The target is an antitoxin, or possibly one domain of it, from the Bacteroidota/Chlorobiota group. The site considered here is a helical surface on which aromatic and aliphatic side chains lie among charged and polar ones.

The target sequence is: MDNKINAWLEDILRSIDEIFDFLPQNPNFLEFQKDIKTKKAVERNIEIIGEAVNRITNYKSTTIEIQNARQIVGTRNRIAHEYDNISDEVIWTIIVRELPKLKEEILGIK

The starting design, a 71-residue minibinder, is: SRLERELRRALDEGIAILEREPGEDARDYAEMFRSYKRTGQLIDPVTPANLGMIPEHALRLVRWAIDEYGQ

The predicted pose of the binder on its target:
Amino acid sequence: MDNKINAWLEDILRSIDEIFDFLPQNPNFLEFQKDIKTKKAVERNIEIIGEAVNRITNYKSTTIEIQNARQIVGTRNRIAHEYDNISDEVIWTIIVRELPKLKEEILGIK
Amino acid sequence: SRLERELRRALDEGIAILEREPGEDARDYAEMFRSYKRTGQLIDPVTPANLGMIPEHALRLVRWAIDEYGQ
């Protein structure tokens, strides 16, 4: 496995773990919505994950397909367009629905 | 109420769009919104986790899905 791909896979895992570390023990959407500092930290980590997925996907010798990142990459692209605010609902859906699936997939690659 | 009417309309539209889309993600979102119409709770059918959203948030989420999967 290429050293760049392995580094990007590690970036994804670290960023997912950081997101879960930022959340309280029994997280809920309404408390997340009010916690602006955590919300911003989560958004930053989603951007890092989406960028790493893009780099793996676009790498010239692509033997790796990441199945569970479509919404994360889409959200990263929207963050990069400064006029397109990402709704709390979409961010929360990524946390609850997408990140657990992505983490399991990435661990299976390594 | 106005919110309830807007939500019902958005759910019907969003489900129709998602049901036409290929792929597992669109199918899962359609199931989530269909289930919401029955129960009033947004529950992901795969992980099964309750998203803990109230009707205003459900409206925003289904409108996002309409924009994301619709043309």
């Amino acid at each position: 496995m290429d050293n760049k791909i392995n580094a990007w896979l590690e970036d994804i895992l670290r960023s997912i773990d950081e997101i879960f570390d930022f959340l309280p023990q029994n997280p809920n959407f309404l408390e997340f919505q009010k916690d602006i500092k955590t919300k911003k930290a989560v958004e930053r980590n989603i951007e890092i994950i989406g960028e790493a997925v893009n780099r793996i996907t676009n790498y010239k010798s692509t033997t790796i397909e990441i199945q569970n990142a479509r919404q994360i990459v889409g959200t990263r692209n929207r963050i990069a367009h400064e006029y397109d605010n990402i709704s709390d609902e979409v961010i929360w859906t990524i946390i609850v629905r997408e990140l657990p699936k992505l983490k399991e997939e990435i661990l299976g690659i390594k | 109420s106005r919110l309830e009417r807007e939500l019902r309309r958005a759910l019907d539209e969003g489900i129709a769009i998602l049901e036409r889309e290929p792929g597992e993600d669109a199918r899962d979102y359609a199931e989530m919104f269909r289930s919401y119409k029955r129960t009033g709770q947004l529950i992901d059918p795969v992980t099964p986790a309750n998203l803990g959203m109230i009707p205003e948030h459900a409206l925003r989420l289904v409108r996002w899905a309409i924009d994301e999967y619709g043309q």

The binder meets the site with its second and third helices and the loop between them. All structures and outcomes described here come from computation, and none has been measured experimentally. Each round mutates the best design so far, called the current lead, and is judged against it.

## Round 1: Met32

The first mutation is methionine 32 to tyrosine, in the binder's second helix, where the methionine only grazes target Arg97. The sequence containing it is predicted to bind more loosely than the starting design. It cannot be placed reliably on the target, and so marginal an original contact does not explain the loss.

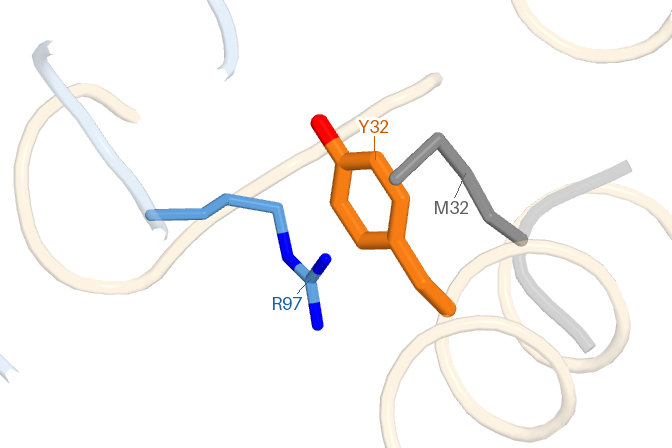
Methionine 32 to tyrosine beside target Arg97, with the old side chain in gray, the new one in orange and the target in blue. Here and below, any dashes link polar atoms that lie close in one sampled model; only those that persist from model to model count as bonds in the text.

## Round 2: Leu61

Leucine 61 to histidine alters a third-helix residue that rests against target Glu89 and Val90. If it is introduced, binding is expected to weaken. No dependable complex emerges, but a polar ring is plausibly a poor substitute for leucine against these side-chain carbons.

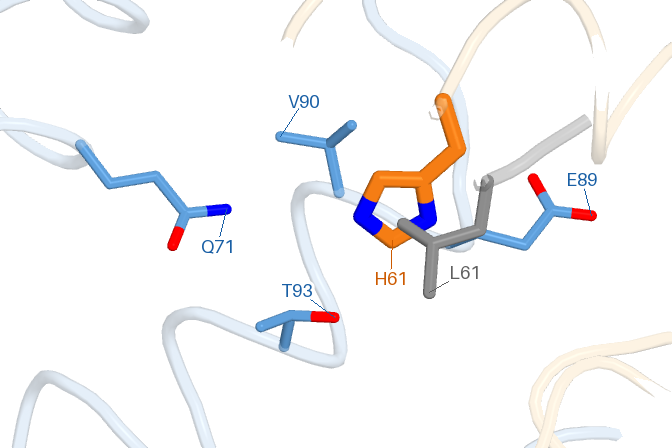
Leucine 61 to histidine, with target Gln71, Glu89, Val90 and Thr93.

## Round 3: Met53

Methionine 53 to lysine changes a loop residue lying against target Phe29, Glu89 and Trp92. The binder carrying it is predicted to underperform the current lead. Its placement is uncertain, although the cost of holding a charge beside two aromatic rings may outweigh any attraction to Glu89.

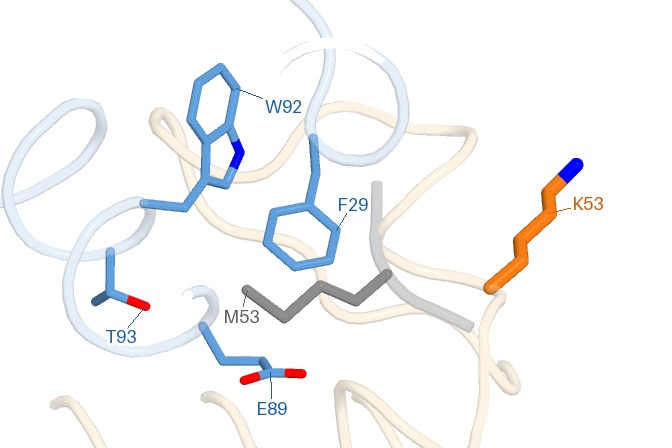
Methionine 53 to lysine, laid onto the earlier design's pose, with target Phe29, Glu89 and Trp92.

## Round 4: Asp25, Leu51 and His57

This round combines aspartate 25 to tyrosine, leucine 51 to tryptophan and histidine 57 to methionine. In the second helix, Asp25 forms salt bridges with target Arg97 and Lys101. In the loop, Leu51 contacts target Trp92 and Val96, with a backbone hydrogen bond to the former, while third-helix His57 lies against target Phe29 and Glu89.

The resulting sequence is computed to bind more loosely, with no well-defined binding mode. Removing the salt bridges may contribute, but the three effects cannot be separated.

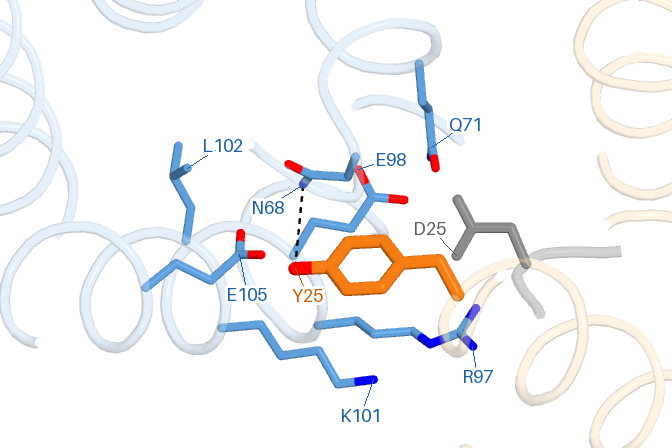
Aspartate 25 to tyrosine, with target residues including Arg97, Glu98 and Lys101.

## Round 5: Gly52, Met53 and Leu61

The mutations are glycine 52 to aspartate, methionine 53 to asparagine and leucine 61 to tyrosine. The loop glycine just brushes target Phe29, and the other two residues provide packing around target Glu89. With all three introduced, binding is predicted to weaken. The new contacts are uncertain, though a more polar loop probably suits the target's aromatic patch less well.

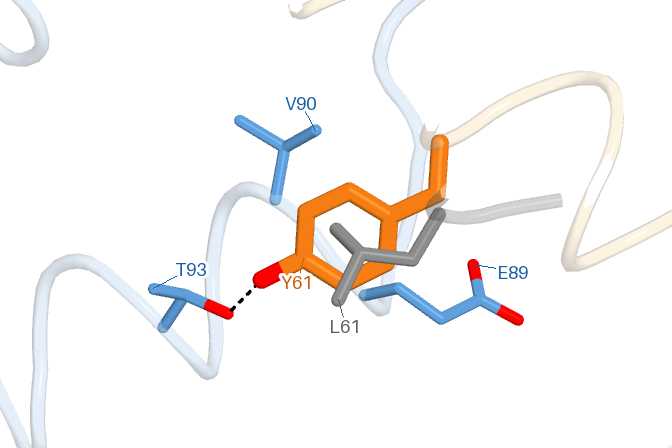
Leucine 61 to tyrosine, with target Glu89, Val90 and Thr93.

## Round 6: Trp64

Tryptophan 64 to phenylalanine shrinks a third-helix ring that covers target Gln71 and Val90. This binder is expected to fall short of the current lead, which remains the starting design. No reliable arrangement is found, and the smaller ring may be unable to span both residues.

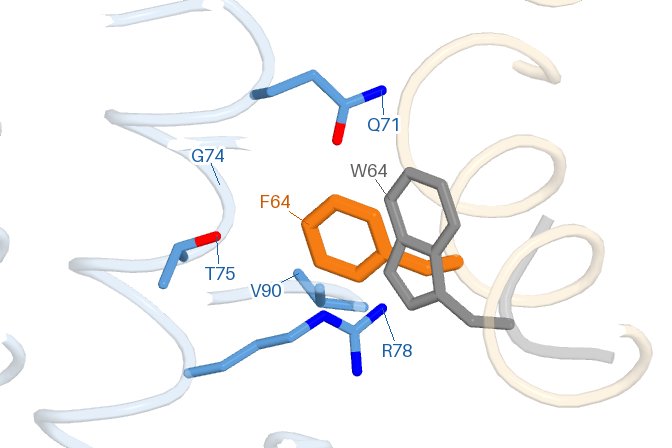
Tryptophan 64 to phenylalanine, with target residues including Gln71, Thr75 and Val90.

## Round 7: Glu68

Glutamate 68 to aspartate shortens a third-helix side chain that forms a salt bridge with target Arg78. The sequence containing it is predicted to bind more tightly and becomes the current lead.

Asp68 pairs instead with target Arg70, through a salt bridge and a backbone hydrogen bond. Elsewhere, binder Asp28 loses its salt bridge with target Arg97. The shorter acid seems to anchor this helix well enough to offset that loss.

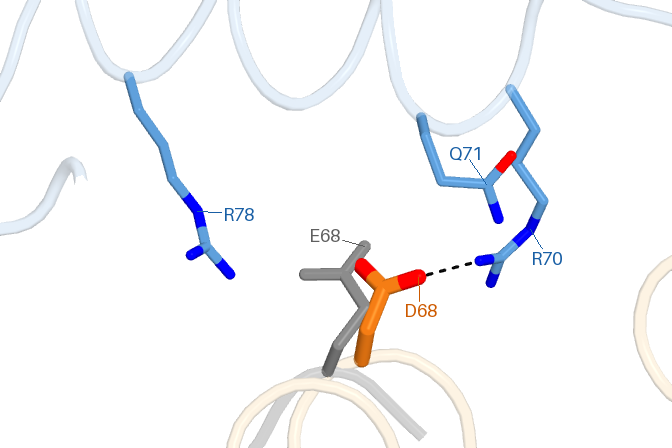
Glutamate 68 to aspartate, with target Arg70, Gln71 and Arg78.

## Round 8: Pro55

Proline 55 to alanine affects the start of the third helix, at a residue with no persistent target contact. If it is introduced, predicted binding weakens greatly, and the complex is poorly defined. Contacts offer no explanation, but the rigid proline may help to orient the preceding loop.

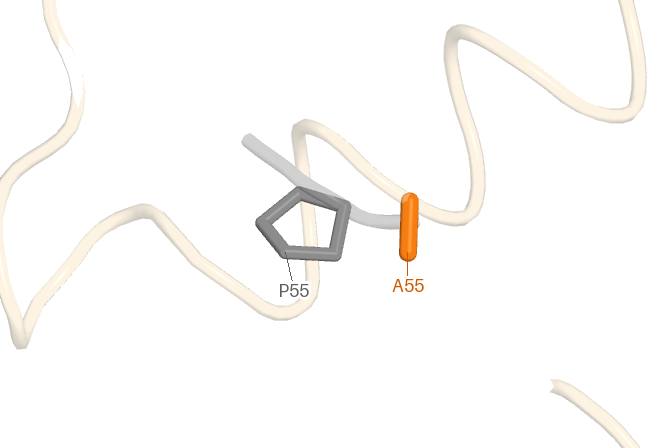
Proline 55 to alanine, with no target residue near enough to be drawn.

## Round 9: Asp28, Tyr29 and Leu61

Here aspartate 28 to asparagine accompanies tyrosine 29 to arginine and leucine 61 to glycine. In the second helix, Asp28 now only skims target Arg97 and Lys101, whereas Tyr29 lies against target Thr93 and Arg97 and hydrogen bonds to Arg97 and Glu98. Leu61 contacts target Glu89.

The binder carrying these mutations is predicted to underperform the current lead by a wide margin, and it cannot be positioned with confidence. An arginine facing Arg97 and a flexible glycine within a helix are both plausible causes.

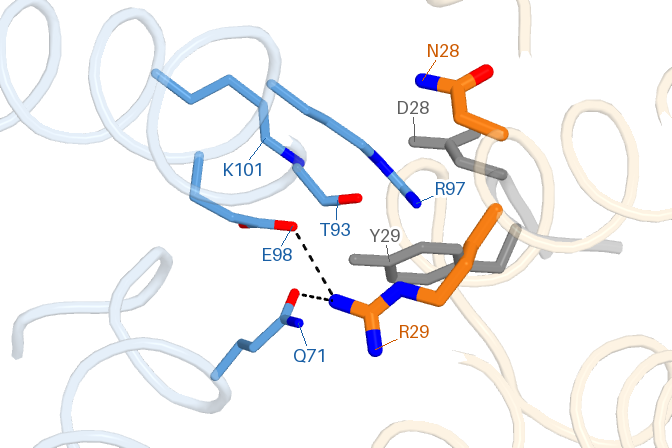
Tyrosine 29 to arginine and aspartate 28 to asparagine, near target Thr93, Arg97, Glu98 and Lys101.

## Round 10: Tyr29, Arg60 and Asp68

The mutations are tyrosine 29 to proline, arginine 60 to histidine and aspartate 68 to glycine. Tyr29 engages the target around Arg97, third-helix Arg60 leans on target Glu89, and Asp68 pairs with target Arg70. This sequence is computed to bind far more loosely. No trustworthy complex results, but proline may distort the second helix, and glycine cannot keep the salt bridge.

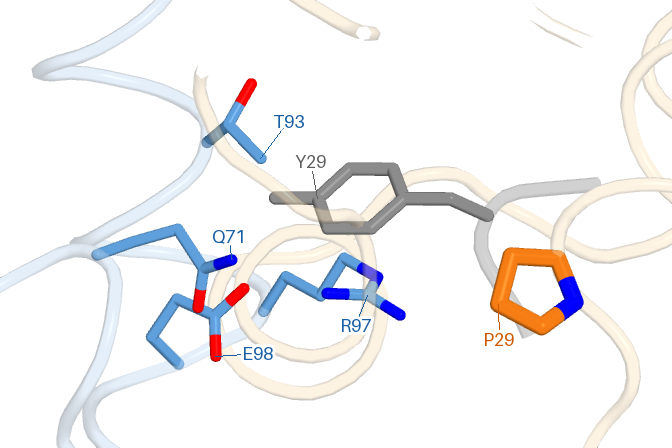
Tyrosine 29 to proline, laid onto the earlier design's pose, with target Gln71, Thr93, Arg97 and Glu98.

## Round 11: Arg8, Asp28 and Ile54

This round joins arginine 8 to aspartate, aspartate 28 to glutamate and isoleucine 54 to threonine. Neither Arg8, in the first helix, nor Ile54, in the loop, touches the target consistently, and Asp28 hardly reaches target Arg97 and Lys101. When all three are introduced, predicted binding improves greatly, and they are carried forward in the new lead.

Glu28, longer by one methylene group, forms salt bridges with both basic residues. Binder Ala49 gains packing against target Val96, while binder Tyr29 loses its hydrogen bond to Arg97. The added reach is the most evident explanation, but Asp8 and Thr54, although still without lasting contacts, may contribute indirectly.

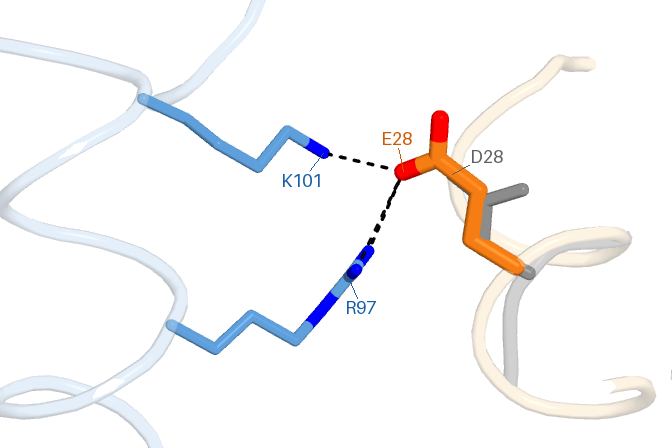
Aspartate 28 to glutamate, with target Arg97 and Lys101.

## Round 12: Gly52

Glycine 52 to tyrosine adds a ring where the loop lightly touches target Phe29. The binder carrying it is expected to fall far below the current lead. Its position on the target is unresolved, and the loop may need either glycine's small size or its backbone freedom.

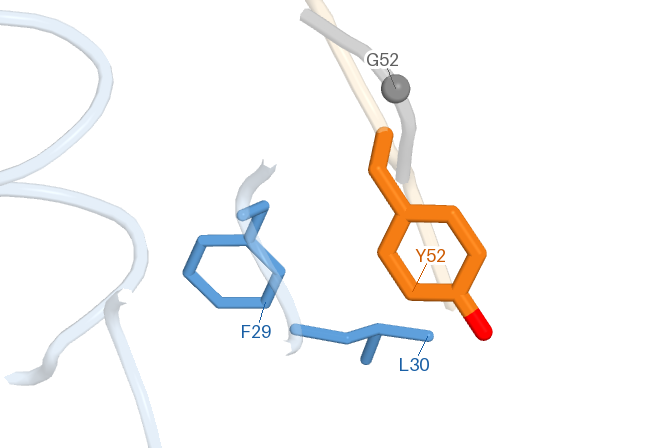
Glycine 52 to tyrosine, with target Phe29 and Leu30.

## Round 13: Asp25, Leu51 and Gly52

The mutations are aspartate 25 to arginine, leucine 51 to isoleucine and glycine 52 to leucine. In the current lead, Asp25 bridges target Arg97 and Lys101 and hydrogen bonds to Gln71. Leu51 covers target Trp92, Thr93 and Val96, and Gly52 grazes target Phe29.

The sequence is predicted to bind much more loosely, with no reliable geometry. Reversing the charge beside two basic residues is a likely penalty, as is replacing the glycine.

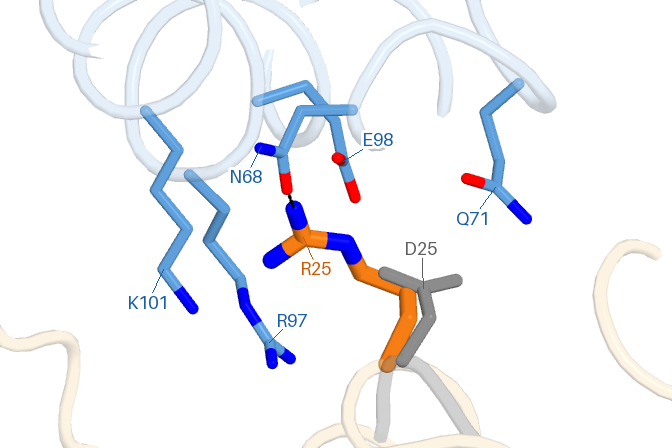
Aspartate 25 to arginine, near target Gln71, Arg97, Glu98 and Lys101.

## Round 14: Asp44, His57 and Arg60

Aspartate 44 to tyrosine is combined with histidine 57 to arginine and arginine 60 to histidine. Loop residue Asp44 forms a salt bridge with target Arg97, as Arg60 does with target Glu89. His57 rests on target Phe29 and Glu89 and hydrogen bonds to Gln33 and Glu89. If these mutations are made, binding is expected to weaken sharply.

Tyr44 lies against target Thr93 and Val96, hydrogen bonding to the threonine. Arg57 retains the packing without the hydrogen bonds, and His60 makes only a hydrogen bond to Glu89. Binder Leu51 also loses its backbone bond to target Trp92. The contacts gained apparently fail to replace two salt bridges and these hydrogen bonds.

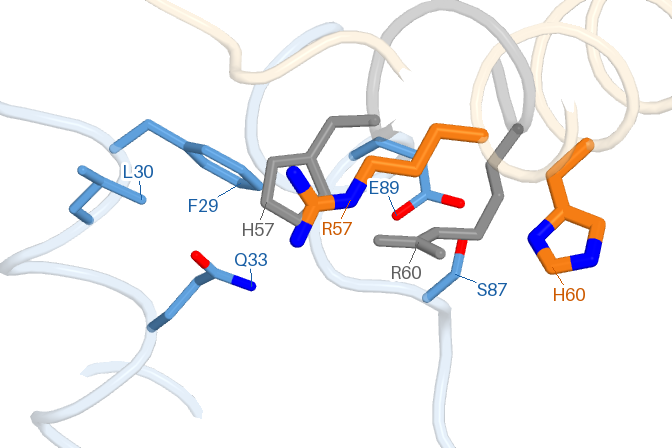
Histidine 57 to arginine and arginine 60 to histidine, near target Phe29, Gln33 and Glu89.

## Round 15: Asp25, Leu51 and Gly52

This round introduces aspartate 25 to tyrosine, leucine 51 to tryptophan and glycine 52 to asparagine. The original residues respectively pair with target Arg97 and Lys101, cover the surface around Trp92, and skim Phe29. This binder is predicted to underperform the current lead substantially.

Tyr25 contacts target Asn68, Glu98 and Lys101 but cannot form salt bridges. Trp51 extends its packing to target Arg97 yet lacks the backbone bond to Trp92, and Asn52 scarcely meets target Asn28 and Leu30. Broader packing seems a poor exchange for the lost polar contacts, even with a new salt bridge from binder Glu24 to Lys101.

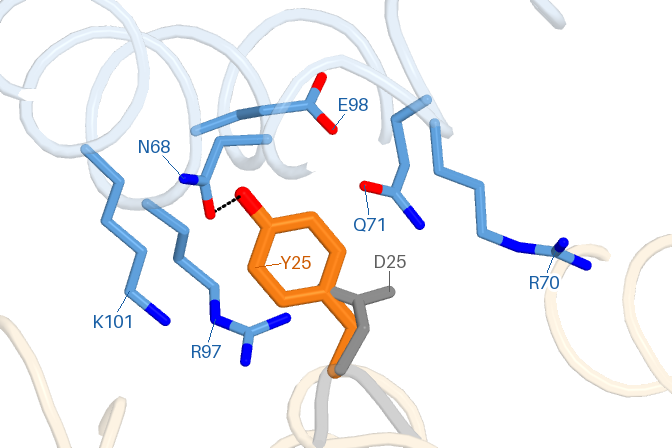
Aspartate 25 to tyrosine, near target Asn68, Arg97, Glu98 and Lys101.

## Round 16: Glu28, Met53 and Asp68

The mutations are glutamate 28 to glutamine, methionine 53 to alanine and aspartate 68 to asparagine. Glu28 pairs with target Arg97 and Lys101, Asp68 with target Arg70, and Met53 sits against target Phe29, Glu89 and Trp92. The sequence containing them is computed to bind far more loosely. Its contacts cannot be assigned, but neutralizing two acids and truncating the methionine could weaken three parts of the interface at once.

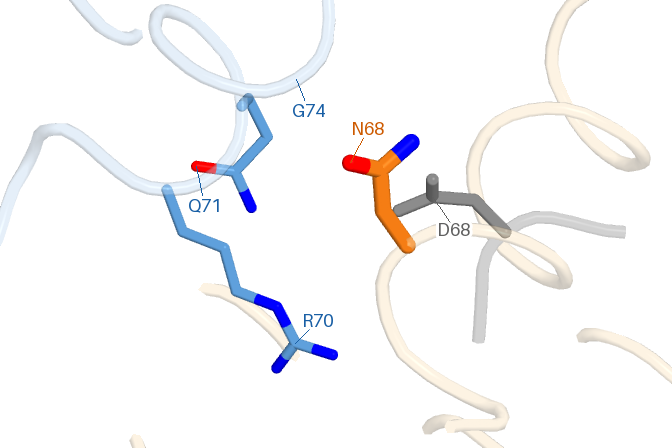
Aspartate 68 to asparagine, with target Arg70, Gln71 and Gly74.

## The final design and the target's preferences

The best design is the lead from round 11, which is predicted to bind far better than the start and has a confidently modelled interface. It carries arginine 8 to aspartate, aspartate 28 to glutamate, isoleucine 54 to threonine and glutamate 68 to aspartate.

Its sequence is: SRLERELDRALDEGIAILEREPGEDAREYAEMFRSYKRTGQLIDPVTPANLGMTPEHALRLVRWAIDDYGQ

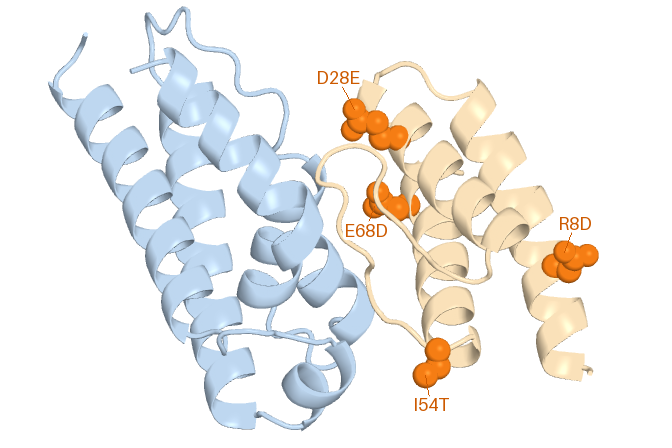
The final complex, with the target in pale blue, the binder in pale orange and the side chains that differ from the start as orange spheres.

The predictions favor acids of suitable length opposite the target's basic residues. Binder Asp25, Glu28 and Asp44 surround target Arg97, the first two also reaching Lys101, while the shorter Asp68 suits target Arg70. They also favor nonpolar packing, with binder Leu51 and Met53 around target Trp92, Leu61 against target Glu89, and the large rings of Tyr29 and Trp64 over target Thr93 and Val90, respectively. Binder His57 and Arg60 supply polar partners for Glu89. The preferences at positions 25, 28, 29, 44, 51, 57 and 60 rest on combined mutations and are less certain.

The predictions disfavor removing or reversing the interface's negative charges, placing polar side chains at binder positions 53 or 61, shrinking Trp64, and putting tyrosine at position 32. They also favor keeping binder Gly52 and Pro55, which make little or no contact but may hold the loop in shape.